Side-chain replacements in a nanobody against Enterocin A Immunity

The most distinctive residue of this site was a leucine on the face of a helix, a greasy side chain with an asparagine, an arginine and a glutamate for neighbours. It belonged to the target, the Enterocin A Immunity protein of Streptococcus suis. All structures and binding verdicts here came from calculation, not experiment.

Target sequence: MKKANRKEFYSHLSALYQLSPEVISPVLREKLVEFAQKLDHSDNLYMLASQLSVYVNRELLEQAGKAPKELLDLASYIQELQVSHSRYMARLDNL

Starting nanobody: DVQLVESGGGLVQPGGSLRLSCAASGFTGIIFMMGWFRQAPGKEREFIGAIDAGDGSTFYAVSEKGRFTISRDNSKNTLYLQMNSLRPEDTAVYYCAALAVNSRTSSYKIYWGQGTLVTVSS

In silico complex, binder last:
């Protein structure tokens, strides 16, 4: 099960944000900053990943298959967290 | 296998309305998002808008002025684009797209339909 790691989460946001400003949309750039700030104070990193995934998926689709590697890396990281969280929640339902 | 099939395109007069449909089939992994693009002759493909397959929220390109509405039939995996107040500059091939995970590789992929032509002319 992939555990959410605050440092790893930050590294994905930072790597993507450091790209040239025109590589990703202004909307996603603003969300990277917003979620980096939320990451400092959130106890539930899985929920944070789920919320961010909407904007990441929007960007992936808008880029029409030309997404930078850093965006694909962030998307994969989020997916791994969401899969791990869903398996955990399924086990709780059996209690 | 995976298919996206657009329909509903055709010739319409300025000021008219048209509803496009996109039927999705053959997906074995999770669909995250579905959306519409268009490409006018000699221009780059342009994003119109999309709908999140999980929560149903929609979002549109900044350039859209509220004439187009995206919706989805959750029970049929069918995406719609309602276009109102059509103008000659809306003439384009309209494409349906889906962002999904490939179940074999667990990697993100964008699937495209073949497109449906919309012509807005007097």
């Amino acid at each position: 099960m992939k555990k959410a790691n605050r440092k790893e989460f930050y590294s994905h946001l930072s790597a993507l944000y450091q790209l040239s400003p025109e590589v990703i949309s202004p909307v996603l750039r603003e969300k990277l900053v917003e979620f980096a700030q939320k990451l400092d104070h959130s106890d539930n990193l899985y929920m944070l990943a789920s919320q961010l995934s909407v904007y990441v998926n929007r960007e992936l689709l808008e880029q029409a298959g030309k997404a930078p590697k850093e965006l694909l890396d962030l998307a994969s990281y989020i997916q791994e967290l969401q899969v791990s969280h869903s398996r955990y929640m399924a086990r709780l339902d059996n209690l | 296998d995976v298919q996206l099939v657009e329909s509903g395109g055709g010739l319409v007069q300025p000021g008219g309305s048209l509803r496009l449909s996109c039927a999705a089939s053959g997906f074995t992994g999770i669909i995250f998002m579905m959306g519409w693009f268009r490409q006018a002759p000699g221009k780059e493909r342009e994003f119109i808008g999309a709908i999140d397959a999980g929560d149903g929220s929609t979002f549109y390109a900044v350039s859209e002025k509220g004439r187009f509405t995206i919706s989805r039939d959750n029970s049929k995996n069918t995406l719609y684009l309602q276009m109102n107040s059509l103008r000659p500059e809306d003439t384009a091939v309209y494409y349906c797209a889906a962002l999904a995970v490939n179940s074999r590789t667990s990697s993100y992929k964008i699937y495209w339909g073949q497109g449906t032509l919309v012509t807005v002319s007097s």

Numbering runs sequentially along each chain, without an antibody scheme. In the starting model that leucine, target Leu61, was met by binder Met33, Phe37 and Ile110. Binder Phe59 lay against target Arg58, Leu99 against Asn57 and Leu60, and Tyr108 against Leu60, Ala75 and Gln79. A script chose the replacements, making each design from the best one so far, the current lead.

1. A53V/Y108F/I110V raised predicted affinity, and this design became the current lead. In CDR3, Phe108 kept the tyrosine's contacts with target Leu60, Ala75 and Gln79, so that packing did not need the hydroxyl. Binder Val110 stayed on target Leu61 and traded Ala64 for Gly65, while Val53 in CDR2 made no lasting contact. A plain ring may have suited the largely nonpolar patch better, but the three replacements were not separated.

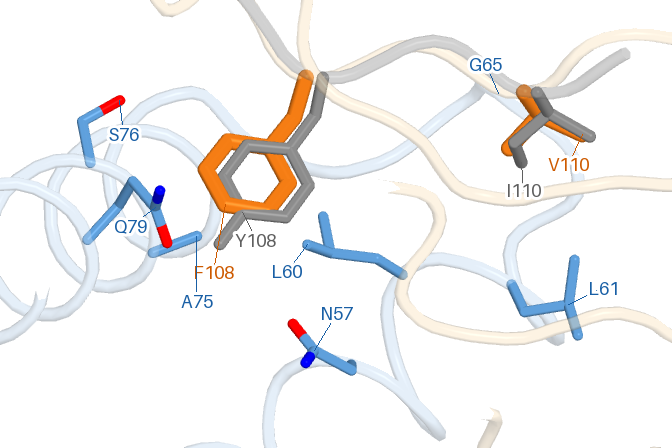
Y108F and I110V near target Leu60, Leu61, Gly65, Ala75 and Gln79, with old side chains in gray, new ones in orange and target residues in blue. In every panel, a dashed line is a polar contact in that particular model; only those that persist from model to model count as bonds in the text.

2. G29L/S107K/K109T was predicted to bind better, and all three replacements were carried forward. Binder positions 29 (CDR1) and 109 (CDR3) had no stable contact before or after, and Lys107 only grazed target Ser76. Nearby, however, binder Val101 gained packing against target Gln79, and Ser106 settled on target Ser76 with a backbone hydrogen bond. The benefit may have been indirect, through the way CDR3 sat.

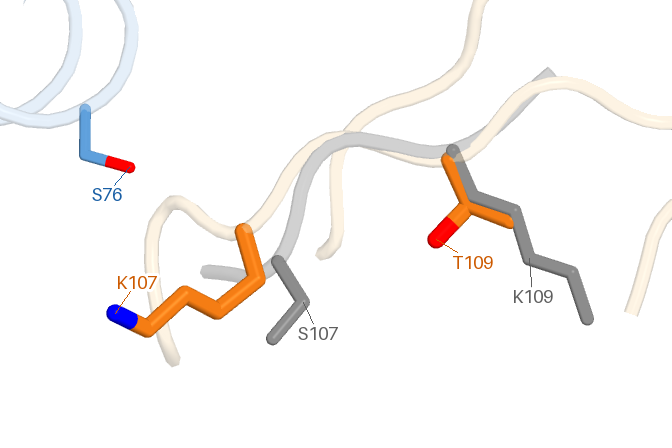
S107K and K109T, shown with target Ser76.

3. I30T left predicted affinity about where it was, and the current lead stayed. Neither isoleucine nor the smaller, more polar threonine at this CDR1 position had a steady contact with the target, which probably explains the indifference.

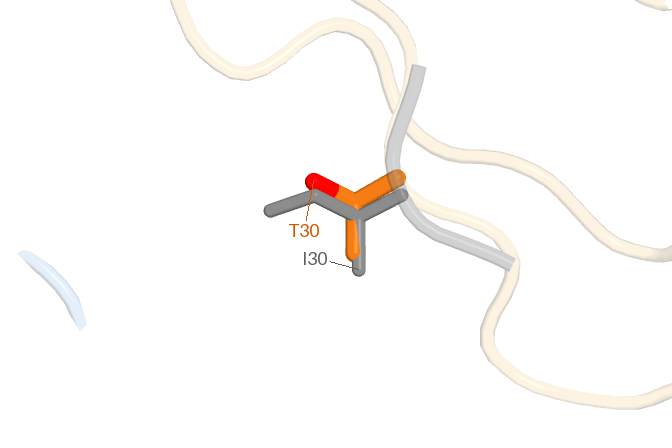
I30T, with no target residue near enough to draw.

4. S106N was expected neither to help nor to hurt, and was not kept. In CDR3, asparagine preserved the backbone hydrogen bond to target Ser76 and the packing against Gln79 and Glu80, though it no longer packed against Ser76. One small polar residue apparently stood in for another on this polar stretch of helix.

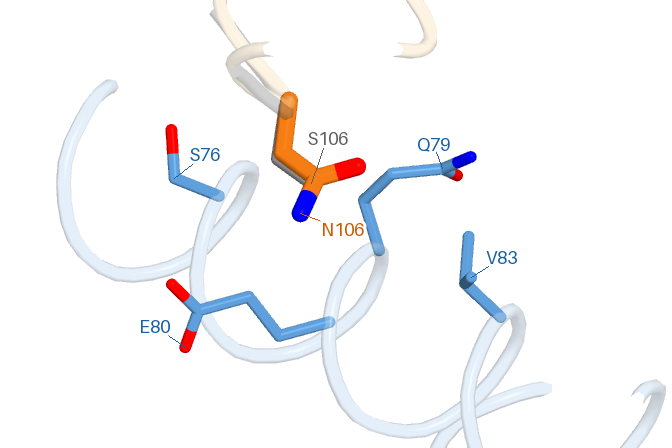
S106N beside target Ser76, Gln79, Glu80 and Val83.

5. With G35Y/S57D/V110I, predicted affinity fell sharply. In the current lead, binder Gly35 (CDR1) had brushed target Leu61, Ser57 (CDR2) had brushed Arg58, and Val110 had rested on Gly65. The new design could not be placed reliably, so there were no new contacts to read. Isoleucine at 110 had been accommodated in the starting nanobody, which made a bulky tyrosine in place of glycine a likelier suspect, though an unproven one.

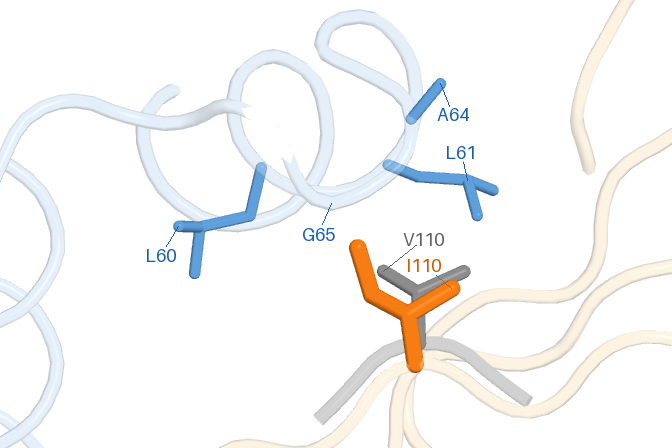
V110I laid onto the earlier design's pose, with target Leu60, Leu61, Ala64 and Gly65.

6. F32H/F59Y/S106G was predicted to bind about as well as the current lead and was not adopted. In CDR1, His32 exchanged packing on target Gln79 for a hydrogen bond to it, and leaned on Asn57. In CDR2, Tyr59 stayed on target Arg58, hydrogen-bonded to its backbone and reached Glu62. Binder Gly106 kept the backbone bond to target Ser76 but lost the serine's packing. Gains and losses may have cancelled, or each may have been small, since new hydrogen bonds must repay the cost of displacing water.

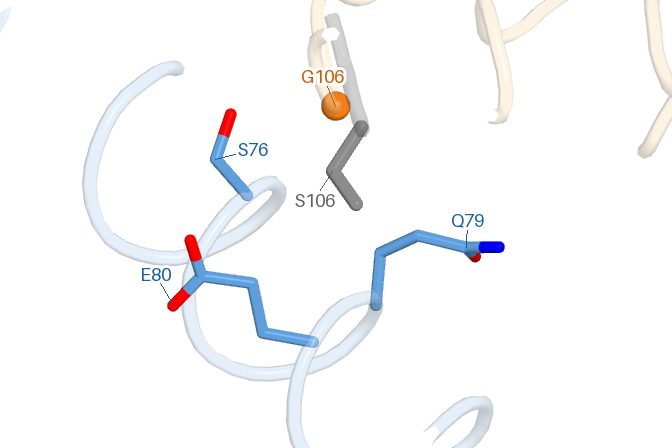
S106G next to target Ser76, Gln79 and Glu80.

7. M34D/F59N/F108I was expected to hurt binding badly. Binder Ile108 held target Ala75 but lost the ring's reach to Leu60 and Gln79. Asn59 still lay against target Arg58, while Asp34 in CDR1 lost the methionine's faint touch on Leu61. Binder Phe37 also left target Ala64, and Ser106 left Ser76. Losing the rings could have been responsible, as could a charge at position 34, which usually points into a nanobody's core.

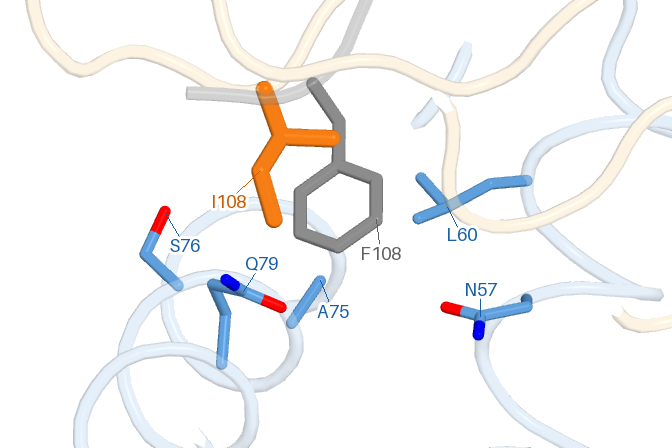
F108I among target Asn57, Leu60, Ala75, Ser76 and Gln79.

8. F59Q lowered predicted affinity. Phenylalanine had simply rested on target Arg58, whereas glutamine hydrogen-bonded to Arg58 and the Val54 backbone and packed against Tyr55 and Arg58. The nanobody shifted, bringing its Met33 onto target Val54 and its Tyr60 into a backbone bond with Arg58. In exchange, binder Phe37 lost target Ala64, Val101 lost Gln79, and Ser106 lost its bond to Ser76. A flat ring along the arginine seemed to support a better overall fit than the extra hydrogen bonds did.

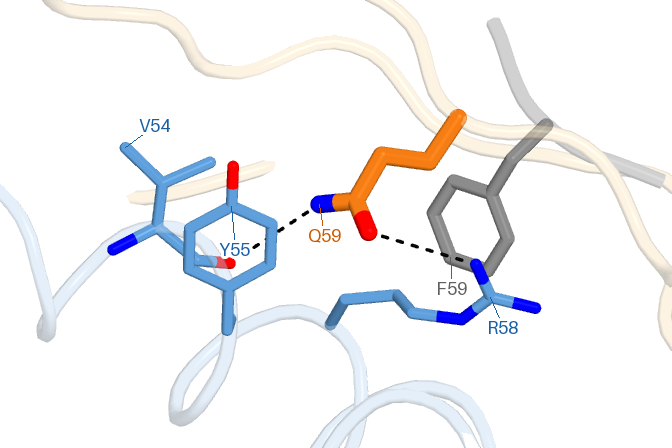
F59Q with target Val54, Tyr55 and Arg58.

9. S57Q/L99F/F108Y was predicted to bind far worse. No trustworthy model of the complex emerged, so contacts could not explain the drop. In the current lead, Leu99 and Phe108 of CDR3 both pressed on target Leu60, while Ser57 hardly reached Arg58. Tyrosine at 108 had fitted alongside Leu99 at the start, so crowding from a second ring at 99 was one plausible cause.

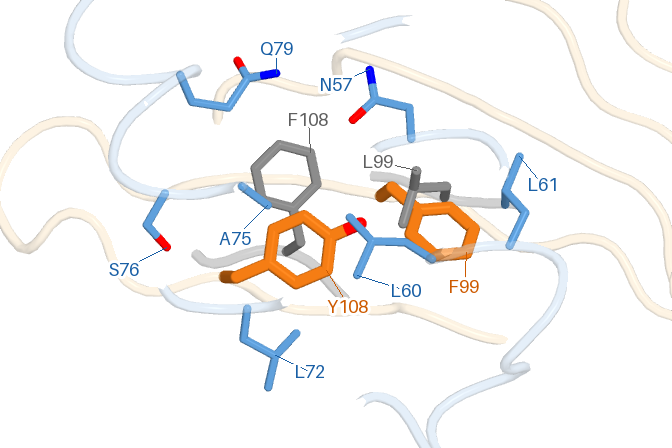
F108Y and L99F with target Asn57, Leu60, Leu61, Ala75 and Gln79.

10. Predicted affinity dropped steeply with L99G. The binder's leucine had packed against target Asn57 and Leu60, and glycine managed only a glancing contact with Leu61. Binder Phe32 moved from target Gln79 to Asn57, and Ser106 lost its packing on Ser76 and Glu80. As a lone replacement, this tied the loss to position 99, where leucine probably filled a central space and steadied the surrounding loop.

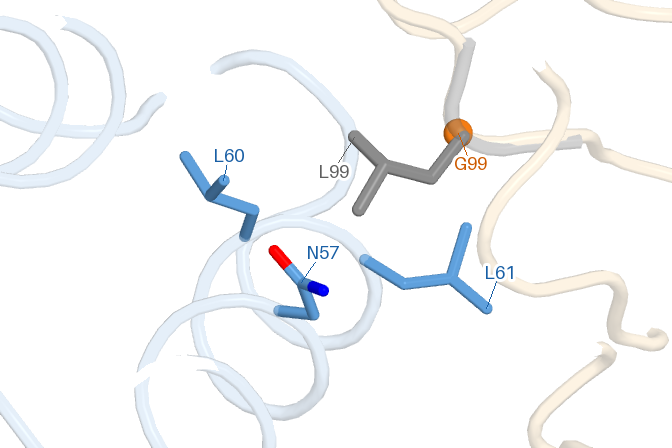
L99G facing target Asn57, Leu60 and Leu61.

11. A50S/L99V/F108S was expected to hurt. Binder Val99 retained target Asn57 and Leu60 and added Leu61, which position 50 in CDR2 still only skimmed. Ser108 gave up target Leu60, packed on Ala75 and Ser76, and formed hydrogen bonds with Ser76 and Gln79. CDR1 gained contacts with target Val54, Gln82 and Val83, but binder Phe37 lost Ala64, Val101 lost Gln79 and Ser106 lost its bond to Ser76. Polar bonds may have been a poor substitute for the ring's nonpolar surface, although F108S was not tested alone.

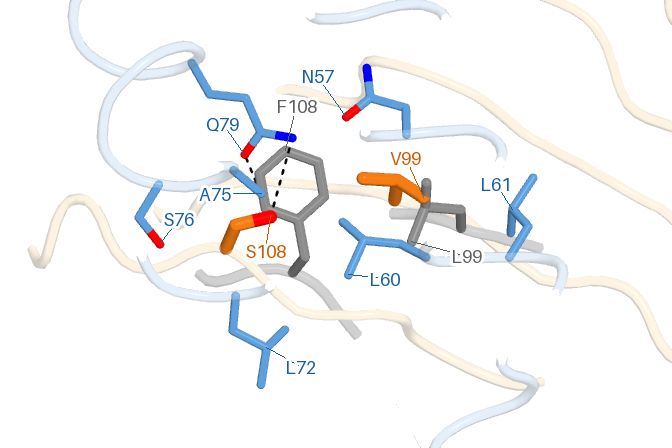
F108S and L99V near target Asn57, Leu60, Leu61, Ala75, Ser76 and Gln79.

12. V101Y/S106V/F108E brought a large fall in predicted affinity. Within CDR3, Tyr101 still met target Gln79, but Val106 had no stable contact and Glu108 merely grazed Asn57, Leu60 and Gln79. Binder Phe32 came off target Gln79 too. A carboxylate is costly to bury against leucine and alanine, so Glu108 was a reasonable suspect, with the other replacements possibly contributing.

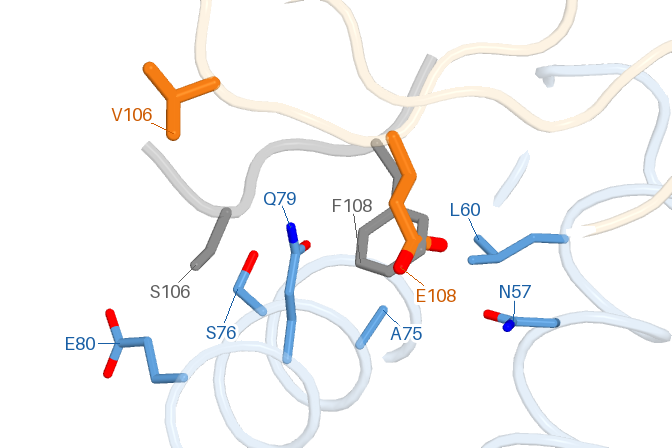
F108E and S106V alongside target Leu60, Ala75, Ser76, Gln79 and Glu80.

13. M33A made little difference to predicted affinity, and methionine stayed. It had packed from CDR1 against target Asn57 and Arg58, whereas alanine only brushed Asn57 and Leu61. Binder Asp52 gained target Val54, while Val101 lost Gln79 and Ser106 lost both its bond and its packing with Ser76. Those contacts were apparently dispensable or compensated here, a reason not to blame earlier drops on their loss alone.

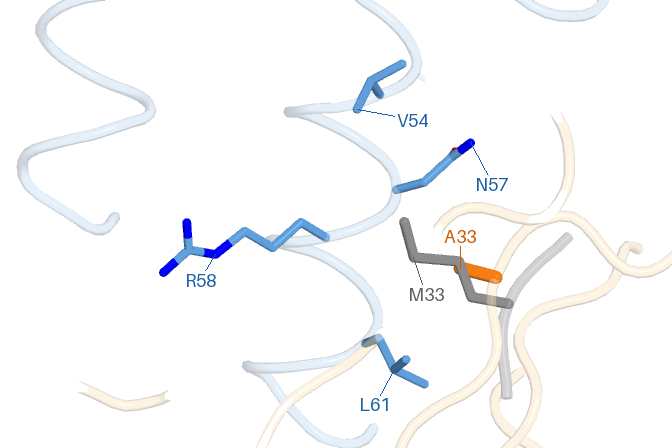
M33A with target Val54, Asn57, Arg58 and Leu61.

14. For L29Q/M33Q/V101A, predicted affinity held roughly level, leaving the current lead in place. Binder Gln33, similar in length to methionine, reproduced its packing on target Asn57 and Arg58. Position 29 remained out of steady contact, Ala101 lost target Gln79, and Phe108 picked up Ser76. Positions 33 and 101 therefore looked tolerant.

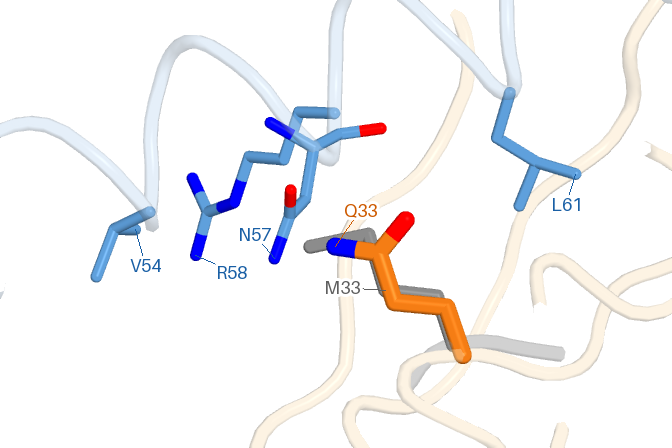
M33Q beside target Val54, Asn57, Arg58 and Leu61.

15. M33Y/F108K/V110F was predicted to bind much worse. It gave no dependable binding arrangement, leaving only the old contacts to reason from. Lysine put a charge where the binder's ring had covered target Leu60, Ala75 and Gln79. Larger rings replaced Met33, which had met target Asn57 and Arg58, and Val110, which had sat close on Gly65. Either charge or bulk could have spoiled the fit.

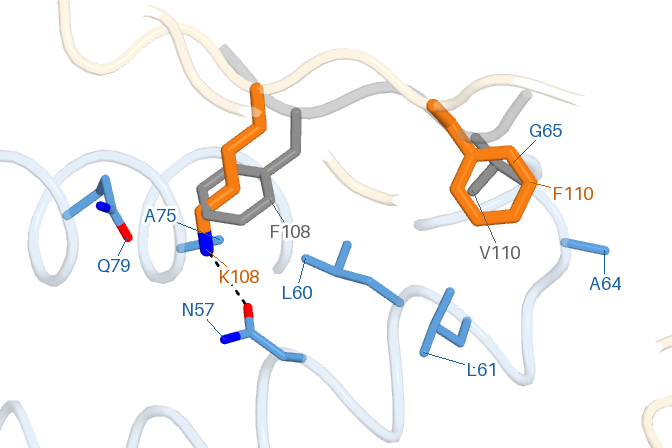
F108K and V110F with target Leu60, Leu61, Ala64, Gly65, Ala75 and Gln79.

16. With F32K, predicted affinity rose, and the design became the current lead. The CDR1 phenylalanine had packed against target Gln79, while lysine only lightly touched Asn57 and Gln79. The contacts did not explain the gain, and no salt bridge appeared. A flexible, charged side chain may have been more comfortable at this polar edge.

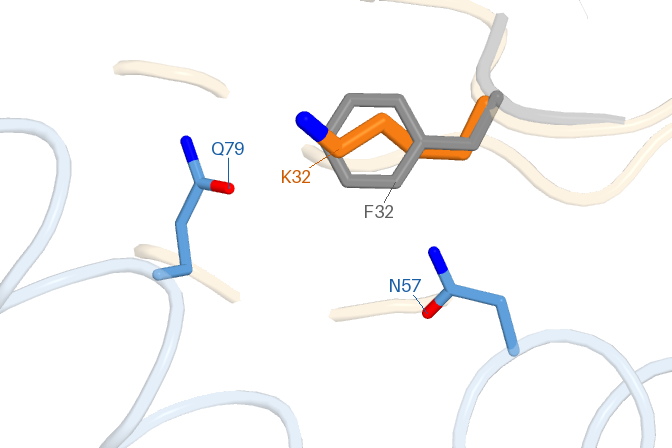
F32K near target Asn57 and Gln79.

Design 16 was the best overall, carrying G29L/F32K/A53V/S107K/Y108F/K109T/I110V. It was predicted to bind far better than the starting nanobody, and its interface was modelled with confidence.

Final sequence: DVQLVESGGGLVQPGGSLRLSCAASGFTLIIKMMGWFRQAPGKEREFIGAIDVGDGSTFYAVSEKGRFTISRDNSKNTLYLQMNSLRPEDTAVYYCAALAVNSRTSKFTVYWGQGTLVTVSS

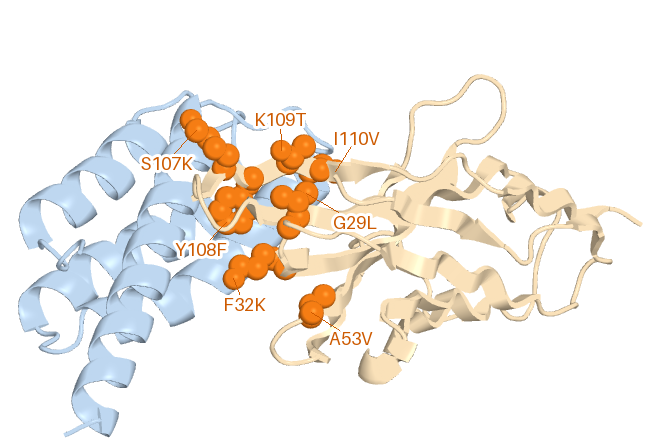
The whole final complex, with the target in pale blue, the binder in pale orange and side chains that differ from the start as orange spheres.

The predictions favored a nonpolar centre in CDR3: binder Leu99 against target Asn57 and Leu60, and Phe108 across Leu60, Ala75 and Gln79. The evidence for a space-filling side chain at 99 was direct, while that for an uncharged ring at 108 came from combined replacements. They also favored an aromatic residue at binder position 59 along target Arg58. In the best model, a compact Val110 sat on target Gly65, and the binder's framework residues Phe37, Phe47 and Trp112, which were never varied, covered target Leu61, Glu62 and Ala64.

Around that centre, the predictions preferred lysine to phenylalanine at binder position 32 and allowed some latitude at 33, 101 and 106. They disfavored glycine at 99 and glutamine at 59. Designs with a smaller or charged residue at 108, or a new ring at 35, 99 or 110, were also predicted to bind worse, though always with other replacements present. On this target, the predictions favored preserving close nonpolar packing over trading it for extra hydrogen bonds.